Interviewer: What is the target?

Designer: The delta subunit of ATP synthase from Bdellovibrionota, or possibly one domain of it. The site is a helical surface mixing hydrophobic and charged side chains. All structures and outcomes here are computed, and none is confirmed by experiment.

Interviewer: The target sequence is: MKEKLVSKAYAKAIFELGEASKVNVADELTTLTEIINKNNNLENVLFLDLFTVEEKTSVLEAIISKLNFSPITVSFLKYLMAEKRFSVLPLIFKDLIVLDDHKKGFMRGTIEGAADSLDEATVAKIKTHLKKELGLEPDLTYVKNSAITAGVRITVEDYQLDASVDKQLQDFKETIINN

The starting design, a 66-residue minibinder and our first reference, is: MTEEEIYQRLKRLYERLKRKGFSPDEIRARLSIRAGLVKYMTEDPEIQKMIDRVLEKFLEEIEAEQ

Predicted structure:
Amino acid sequence: MKEKLVSKAYAKAIFELGEASKVNVADELTTLTEIINKNNNLENVLFLDLFTVEEKTSVLEAIISKLNFSPITVSFLKYLMAEKRFSVLPLIFKDLIVLDDHKKGFMRGTIEGAADSLDEATVAKIKTHLKKELGLEPDLTYVKNSAITAGVRITVEDYQLDASVDKQLQDFKETIINN
Amino acid sequence: MTEEEIYQRLKRLYERLKRKGFSPDEIRARLSIRAGLVKYMTEDPEIQKMIDRVLEKFLEEIEAEQ
């Protein structure tokens, strides 16, 4: 629970410092994350509580020595190691991506429903509504969820919305009446 | 939390980083990261502004020592 609050604070702090230094920390951490994810031994060494901070830092330094990371990204990673917070980095990275998306004008989200897929017209109406509500372009992925009994559940970051067929029917009724 | 309390926390961290031999650039980065963490752990915008003011002033002071 507290890890989510700390993760958001770290992400905002490093995003702000990156912006001030004209460095995209999210891009650099994407590169690091891809390297770690390709090697289960690296993931275990860096994230499991089986190695000393000294051992973990040595492995980290070996990885970043082959990369052209900004000094602020290097300092941040070493800071997390020294504070014994490196295991929070996956959460920090996720929050940092959200901040980077917002800077680019997007918000990522999901549509959940019981059906295998959702028709394009309904998706378009959902995106139009969300853009009005959130002010940014939604980038939505459909996920089947058999626990959803009727309609859909839309999640954009911490914002959740149940979209119903009733809303669409009401819009259709209004179109017929006014025509 | 007061500006003097924030300043003294930054000063203690600065002195510790200097004793550990960190470069001026690394010291500035770590001070900014720590201040940013404290800033975003609070939701009070007046405290956030206070932290920004104190950090900026502190970074200017240590730059002048060089």
């Amino acid at each position: 629970m507290k890890e989510k609050l700390v993760s958001k604070a770290y992400a905002k702090a490093i995003f702000e410092l990156g912006e001030a230094s004209k460095v995209n920390v999210a891009d650099e951490l994407t590169t690091l994350t891809e390297i770690i994810n390709k090697n289960n031994n690296l993931e275990n060494v860096l994230f499991l509580d089986l190695f000393t901070v000294e051992e973990k830092t040595s492995v980290l330094e070996a990885i970043i020595s082959k990369l052209n990371f900004s000094p602020i990204t290097v300092s941040f990673l070493k800071y997390l190691m020294a504070e014994k917070r490196f295991s929070v980095l996956p959460l920090i990275f996720k929050d940092l991506i959200v901040l980077d998306d917002h800077k680019k004008g997007f918000m990522r989200g999901t549509i959940e429903g019981a059906a295998d897929s959702l028709d394009e017209a309904t998706v378009a109406k959902i995106k139009t509504h969300l853009k009005k509500e959130l002010g940014l372009e939604p980038d939505l992925t459909y996920v089947k969820n058999s626990a959803i009994t009727a309609g859909v559940r839309i999640t954009v970051e911490d914002y959740q919305l149940d979209a119903s067929v009733d809303k669409q029917l009401q819009d259709f009724k209004e179109t017929i009446i006014n025509n | 939390m007061t500006e003097e309390e924030i300043y003294q926390r930054l000063k203690r961290l600065y002195e510790r980083l200097k004793r550990k031999g960190f470069s001026p650039d690394e010291i500035r980065a770590r001070l900014s990261i720590r201040a940013g963490l404290v800033k975003y752990m609070t939701e009070d915008p007046e405290i956030q502004k206070m932290i920004d003011r104190v950090l900026e002033k502190f970074l200017e002071e240590i730059e002048a020592e060089q």

In binder helix 2, Leu37 rests against the target's Ala9 and Tyr10. Is L37W a gain-of-affinity substitution?

Designer: No, predicted affinity falls sharply, and no reliable bound arrangement emerges. Tryptophan's double ring may be too bulky for this spot.

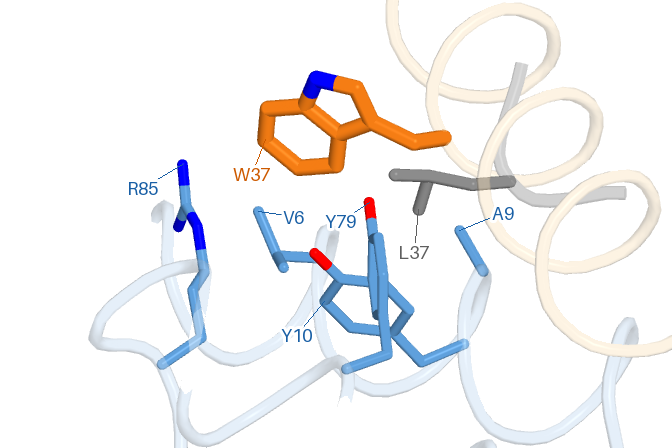
L37W beside target Val6, Ala9, Tyr10, Tyr79 and Arg85, with the old side chain gray, the new one orange and target residues blue. In every panel, a dashed line is a polar contact in that particular model; only those that persist from model to model count as bonds in the text.

Interviewer: Binder Ile33, on the same helix, touches target Leu17, Phe76 and Tyr79. Would I33V tighten or loosen the grip?

Designer: Loosen it greatly, in the prediction, leaving the binder's placement uncertain. Valine is one carbon shorter and probably underfills this hydrophobic patch.

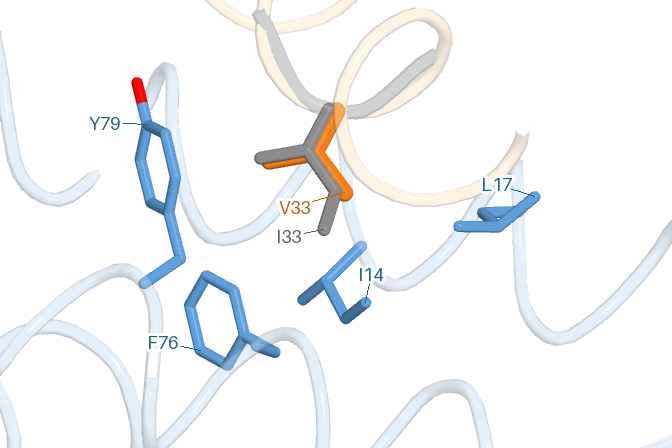
I33V overlaid on the reference pose, with target Ile14, Leu17, Phe76 and Tyr79.

Interviewer: Binder Arg34 makes a hydrogen bond to target Tyr79 and a salt bridge with Glu83. Would you keep R34Q or drop it?

Designer: Drop it; predicted binding suffers badly, with no trustworthy complex. Glutamine can form hydrogen bonds, but it is shorter and neutral, so the salt bridge is the likely loss.

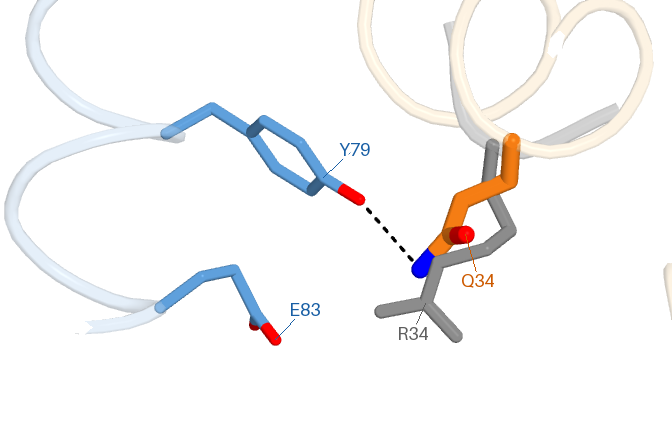
R34Q with target Tyr79 and Glu83.

Interviewer: Arg30, also in binder helix 2, only grazes target Ser75, Lys78 and Tyr79. What is the expected effect of R30M?

Designer: It is expected to enhance binding, so this mutant becomes the reference. Met30 settles against those same residues. A flexible, uncharged chain probably suits the tyrosine ring and avoids repelling Lys78. Elsewhere, binder Arg16 gains a salt bridge with target Glu83, and binder Phe22 now meets target Lys78 and Ala82.

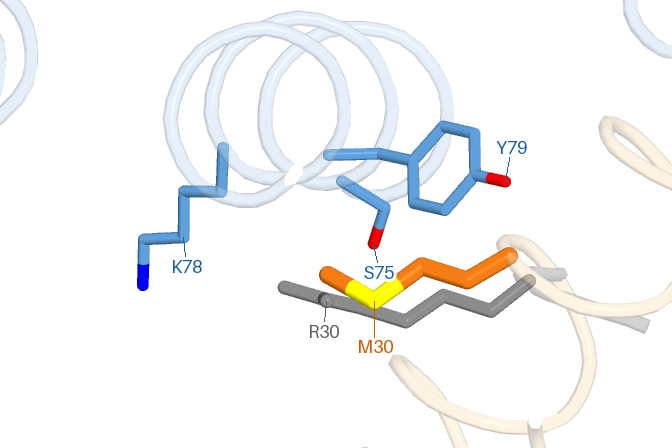
R30M with target Ser75, Lys78 and Tyr79.

Interviewer: In this reference, binder Ile33 touches target Tyr10, Ile14, Leu17, Phe76 and Tyr79. Before I order I33L, does it hurt binding?

Designer: Yes, predicted binding suffers. Leucine keeps most of those partners but trades Tyr10 for Ala13. It is the same size as isoleucine and branches differently, which suggests that shape matters here.

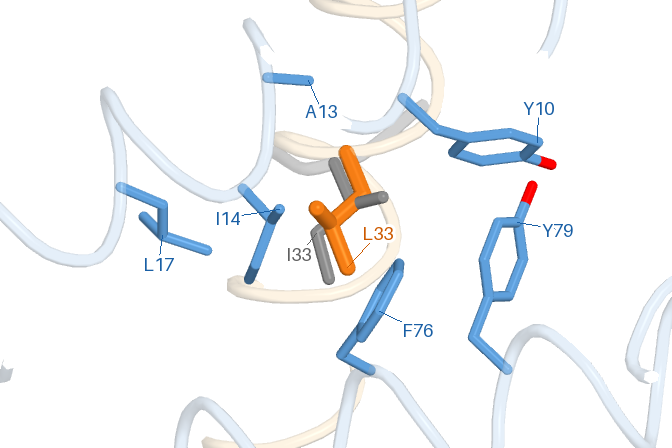
I33L with target Tyr10, Ala13, Ile14, Leu17, Phe76 and Tyr79.

Interviewer: Take that same Ile33 and its hydrophobic partners. With Met30 present, does I33V weaken or strengthen the association?

Designer: It weakens the predicted association severely, again without a dependable pose. Better packing at position 30 apparently cannot make up for the shorter side chain.

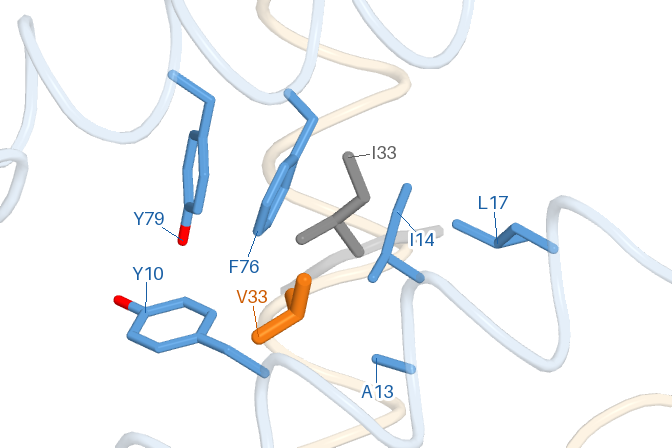
I33V with target Tyr10, Ala13, Ile14, Leu17, Phe76 and Tyr79.

Interviewer: Phe22, in a binder loop, lies against target Lys78 and Ala82. Does F22Q gain affinity?

Designer: No, computed affinity drops steeply and the binder finds no convincing position. The ring probably covers the alanine and the hydrocarbon stem of the lysine, which polar glutamine would do poorly.

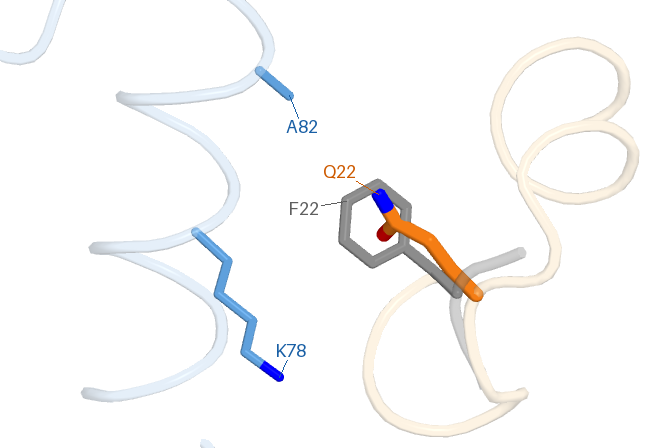
F22Q overlaid on the reference pose, with target Lys78 and Ala82.

Interviewer: Back to binder Ile33, amid target Tyr10, Ile14, Leu17, Phe76 and Tyr79. Would I33N tighten or loosen the hold?

Designer: The modelled hold is far looser, and the pose is unresolved. Asparagine would put a small polar amide among greasy side chains. Together with valine and leucine, it suggests this position needs hydrophobicity, size and shape at once.

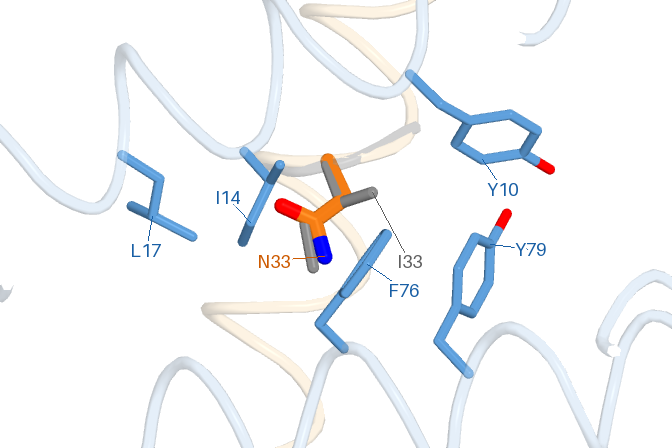
I33N overlaid on the reference pose, with target Tyr10, Ile14, Leu17, Phe76 and Tyr79.

Interviewer: Lys39, in binder helix 2, forms a salt bridge with target Glu16. Keep K39N or drop it?

Designer: Drop it; binding is predicted to be much weaker, with no credible docking. Asparagine has neither lysine's reach nor its charge, so the pairing is presumably lost.

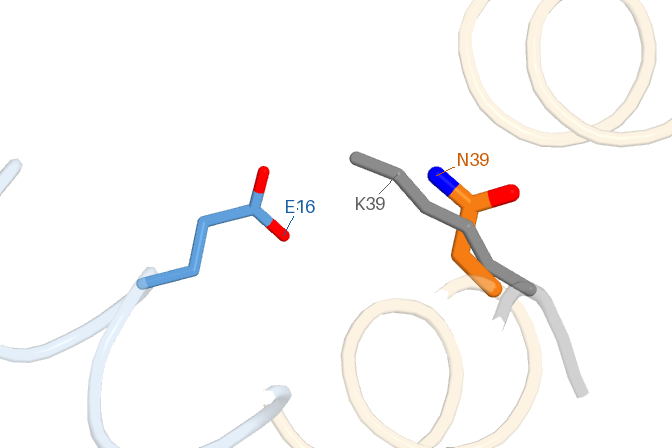
K39N overlaid on the reference pose, with target Glu16.

Interviewer: Ile47, in binder helix 3, has no consistent contact with the target. In short, what should I47E do?

Designer: It is expected to enhance binding, and it joins Met30 in the reference. Glu47 has no lasting target contact either, so the contacts don't explain the gain.

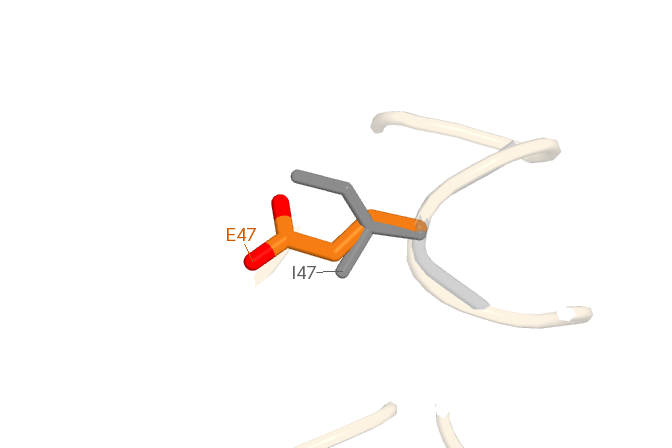
I47E, with no target residue close enough to be drawn.

Interviewer: Binder Lys39 still pairs with target Glu16. Before K39R goes on the order sheet, does it hurt binding?

Designer: Yes, heavily, according to the prediction. Arginine keeps the positive charge, yet only brushes Glu16. Charge alone seems insufficient; lysine's length and compact tip may be what place it properly.

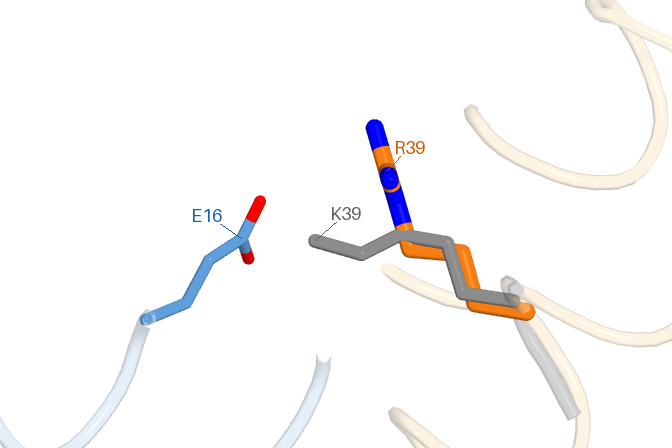
K39R with target Glu16.

Interviewer: Glu26, in binder helix 2, makes a salt bridge with target Lys78. Does E26L weaken or strengthen the association?

Designer: It weakens it markedly in the model, and no bound pose can be trusted. Leucine cannot pair with the lysine's charged tip, and any added hydrophobic contact apparently fails to compensate.

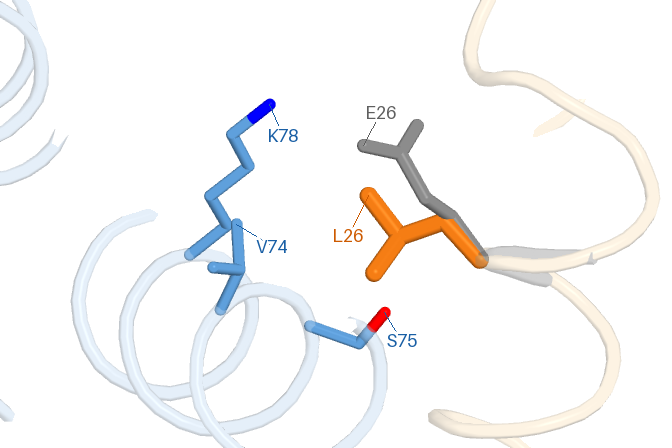
E26L overlaid on the reference pose, with target Val74, Ser75 and Lys78.

Interviewer: Binder Leu37 still sits on target Ala9 and Tyr10. Is L37F a gain-of-affinity edit?

Designer: Yes, predicted affinity improves, and Phe37 is carried into the reference. It keeps those contacts and reaches target Val6, which binder Met41 stops touching. A single ring may fill space that leucine leaves open without tryptophan's bulk, although tryptophan was assessed in the starting design.

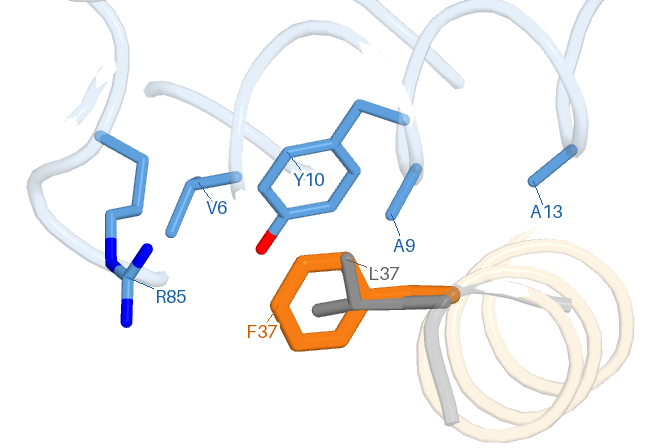
L37F with target Val6, Ala9, Tyr10, Ala13 and Arg85.

Interviewer: Binder Met30 nestles against target Ser75, Lys78 and Tyr79. Would M30R tighten or loosen the grip?

Designer: Loosen it considerably, as modelled. Of those partners, arginine retains only Tyr79. Binder Phe22 loses target Lys78 and Ala82, and binder Leu13 loses Tyr79. Binder Glu26 gains a hydrogen bond to target Ser75, and Phe37 reaches target Arg85, but these evidently fall short. The reversal supports the idea that methionine helps its neighbours pack too.

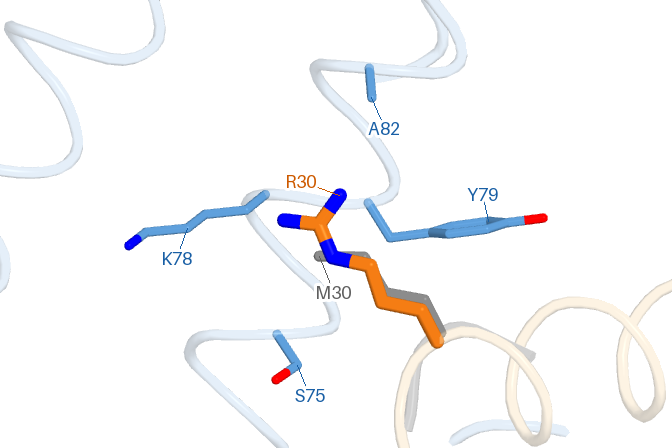
M30R with target Ser75, Lys78, Tyr79 and Ala82.

Interviewer: Met41, in binder helix 2, now rests on target Ala9. Would you keep M41D or drop it?

Designer: Drop it; expected binding is far poorer. Aspartate hardly reaches Ala9, and a short, charged side chain probably suits this nonpolar spot badly. Binder Asp52 is no longer close to the like charge of target Glu16, but any relief is apparently outweighed.

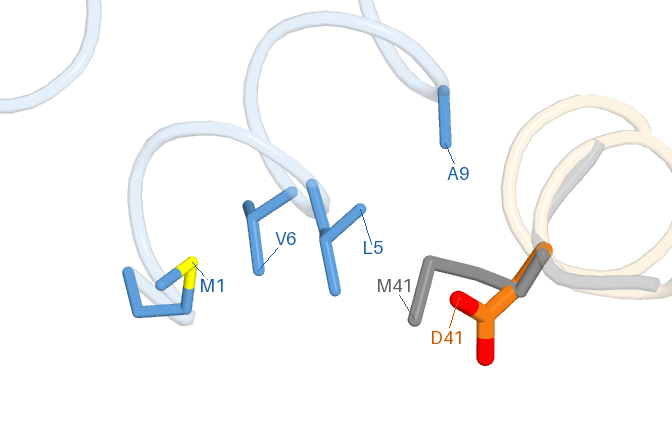
M41D with target Met1, Leu5, Val6 and Ala9.

Interviewer: Which design comes out best overall?

Designer: The R30M/L37F/I47E mutant. Its predicted binding is far better than that of the start, and its interface is modelled with confidence.

Its sequence is: MTEEEIYQRLKRLYERLKRKGFSPDEIRAMLSIRAGFVKYMTEDPEEQKMIDRVLEKFLEEIEAEQ

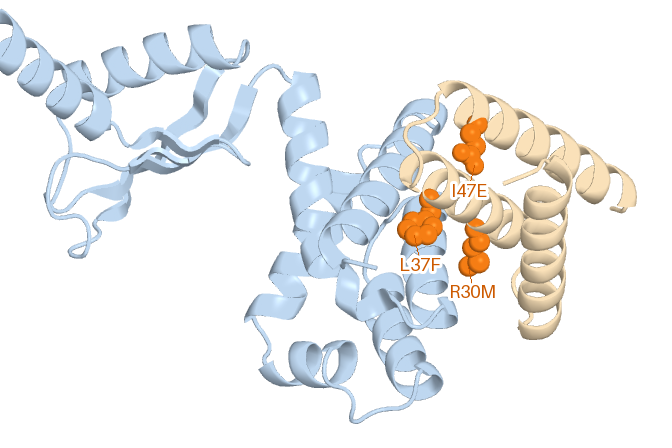
The final complex, with the target pale blue, the binder pale orange and side chains that differ from the start as orange spheres.

Interviewer: So what does this target want from a binder?

Designer: The predictions favor a hydrophobic face centred on binder helix 2. That means isoleucine at 33 against target Tyr10, Ile14, Leu17, Phe76 and Tyr79, methionine at 30 beside Ser75, Lys78 and Tyr79, and phenylalanine at 37 over Val6, Ala9 and Tyr10. Binder Phe22 and Met41 extend this nonpolar surface. Binder Tyr40 also packs and hydrogen-bonds with target Glu16, though no mutant probes it.

Around that face, they favor matched charges: binder Glu26 with target Lys78, binder Arg34 with target Glu83, and binder Lys39 with target Glu16. Glutamate at 47 is preferred too, for unclear reasons.

They disfavor neutralizing those pairs, polar or charged replacements at 22, 30, 33 and 41, and tryptophan at 37. Even conservative edits such as I33V, I33L and K39R lower predicted binding, so fit appears to matter as much as chemical class.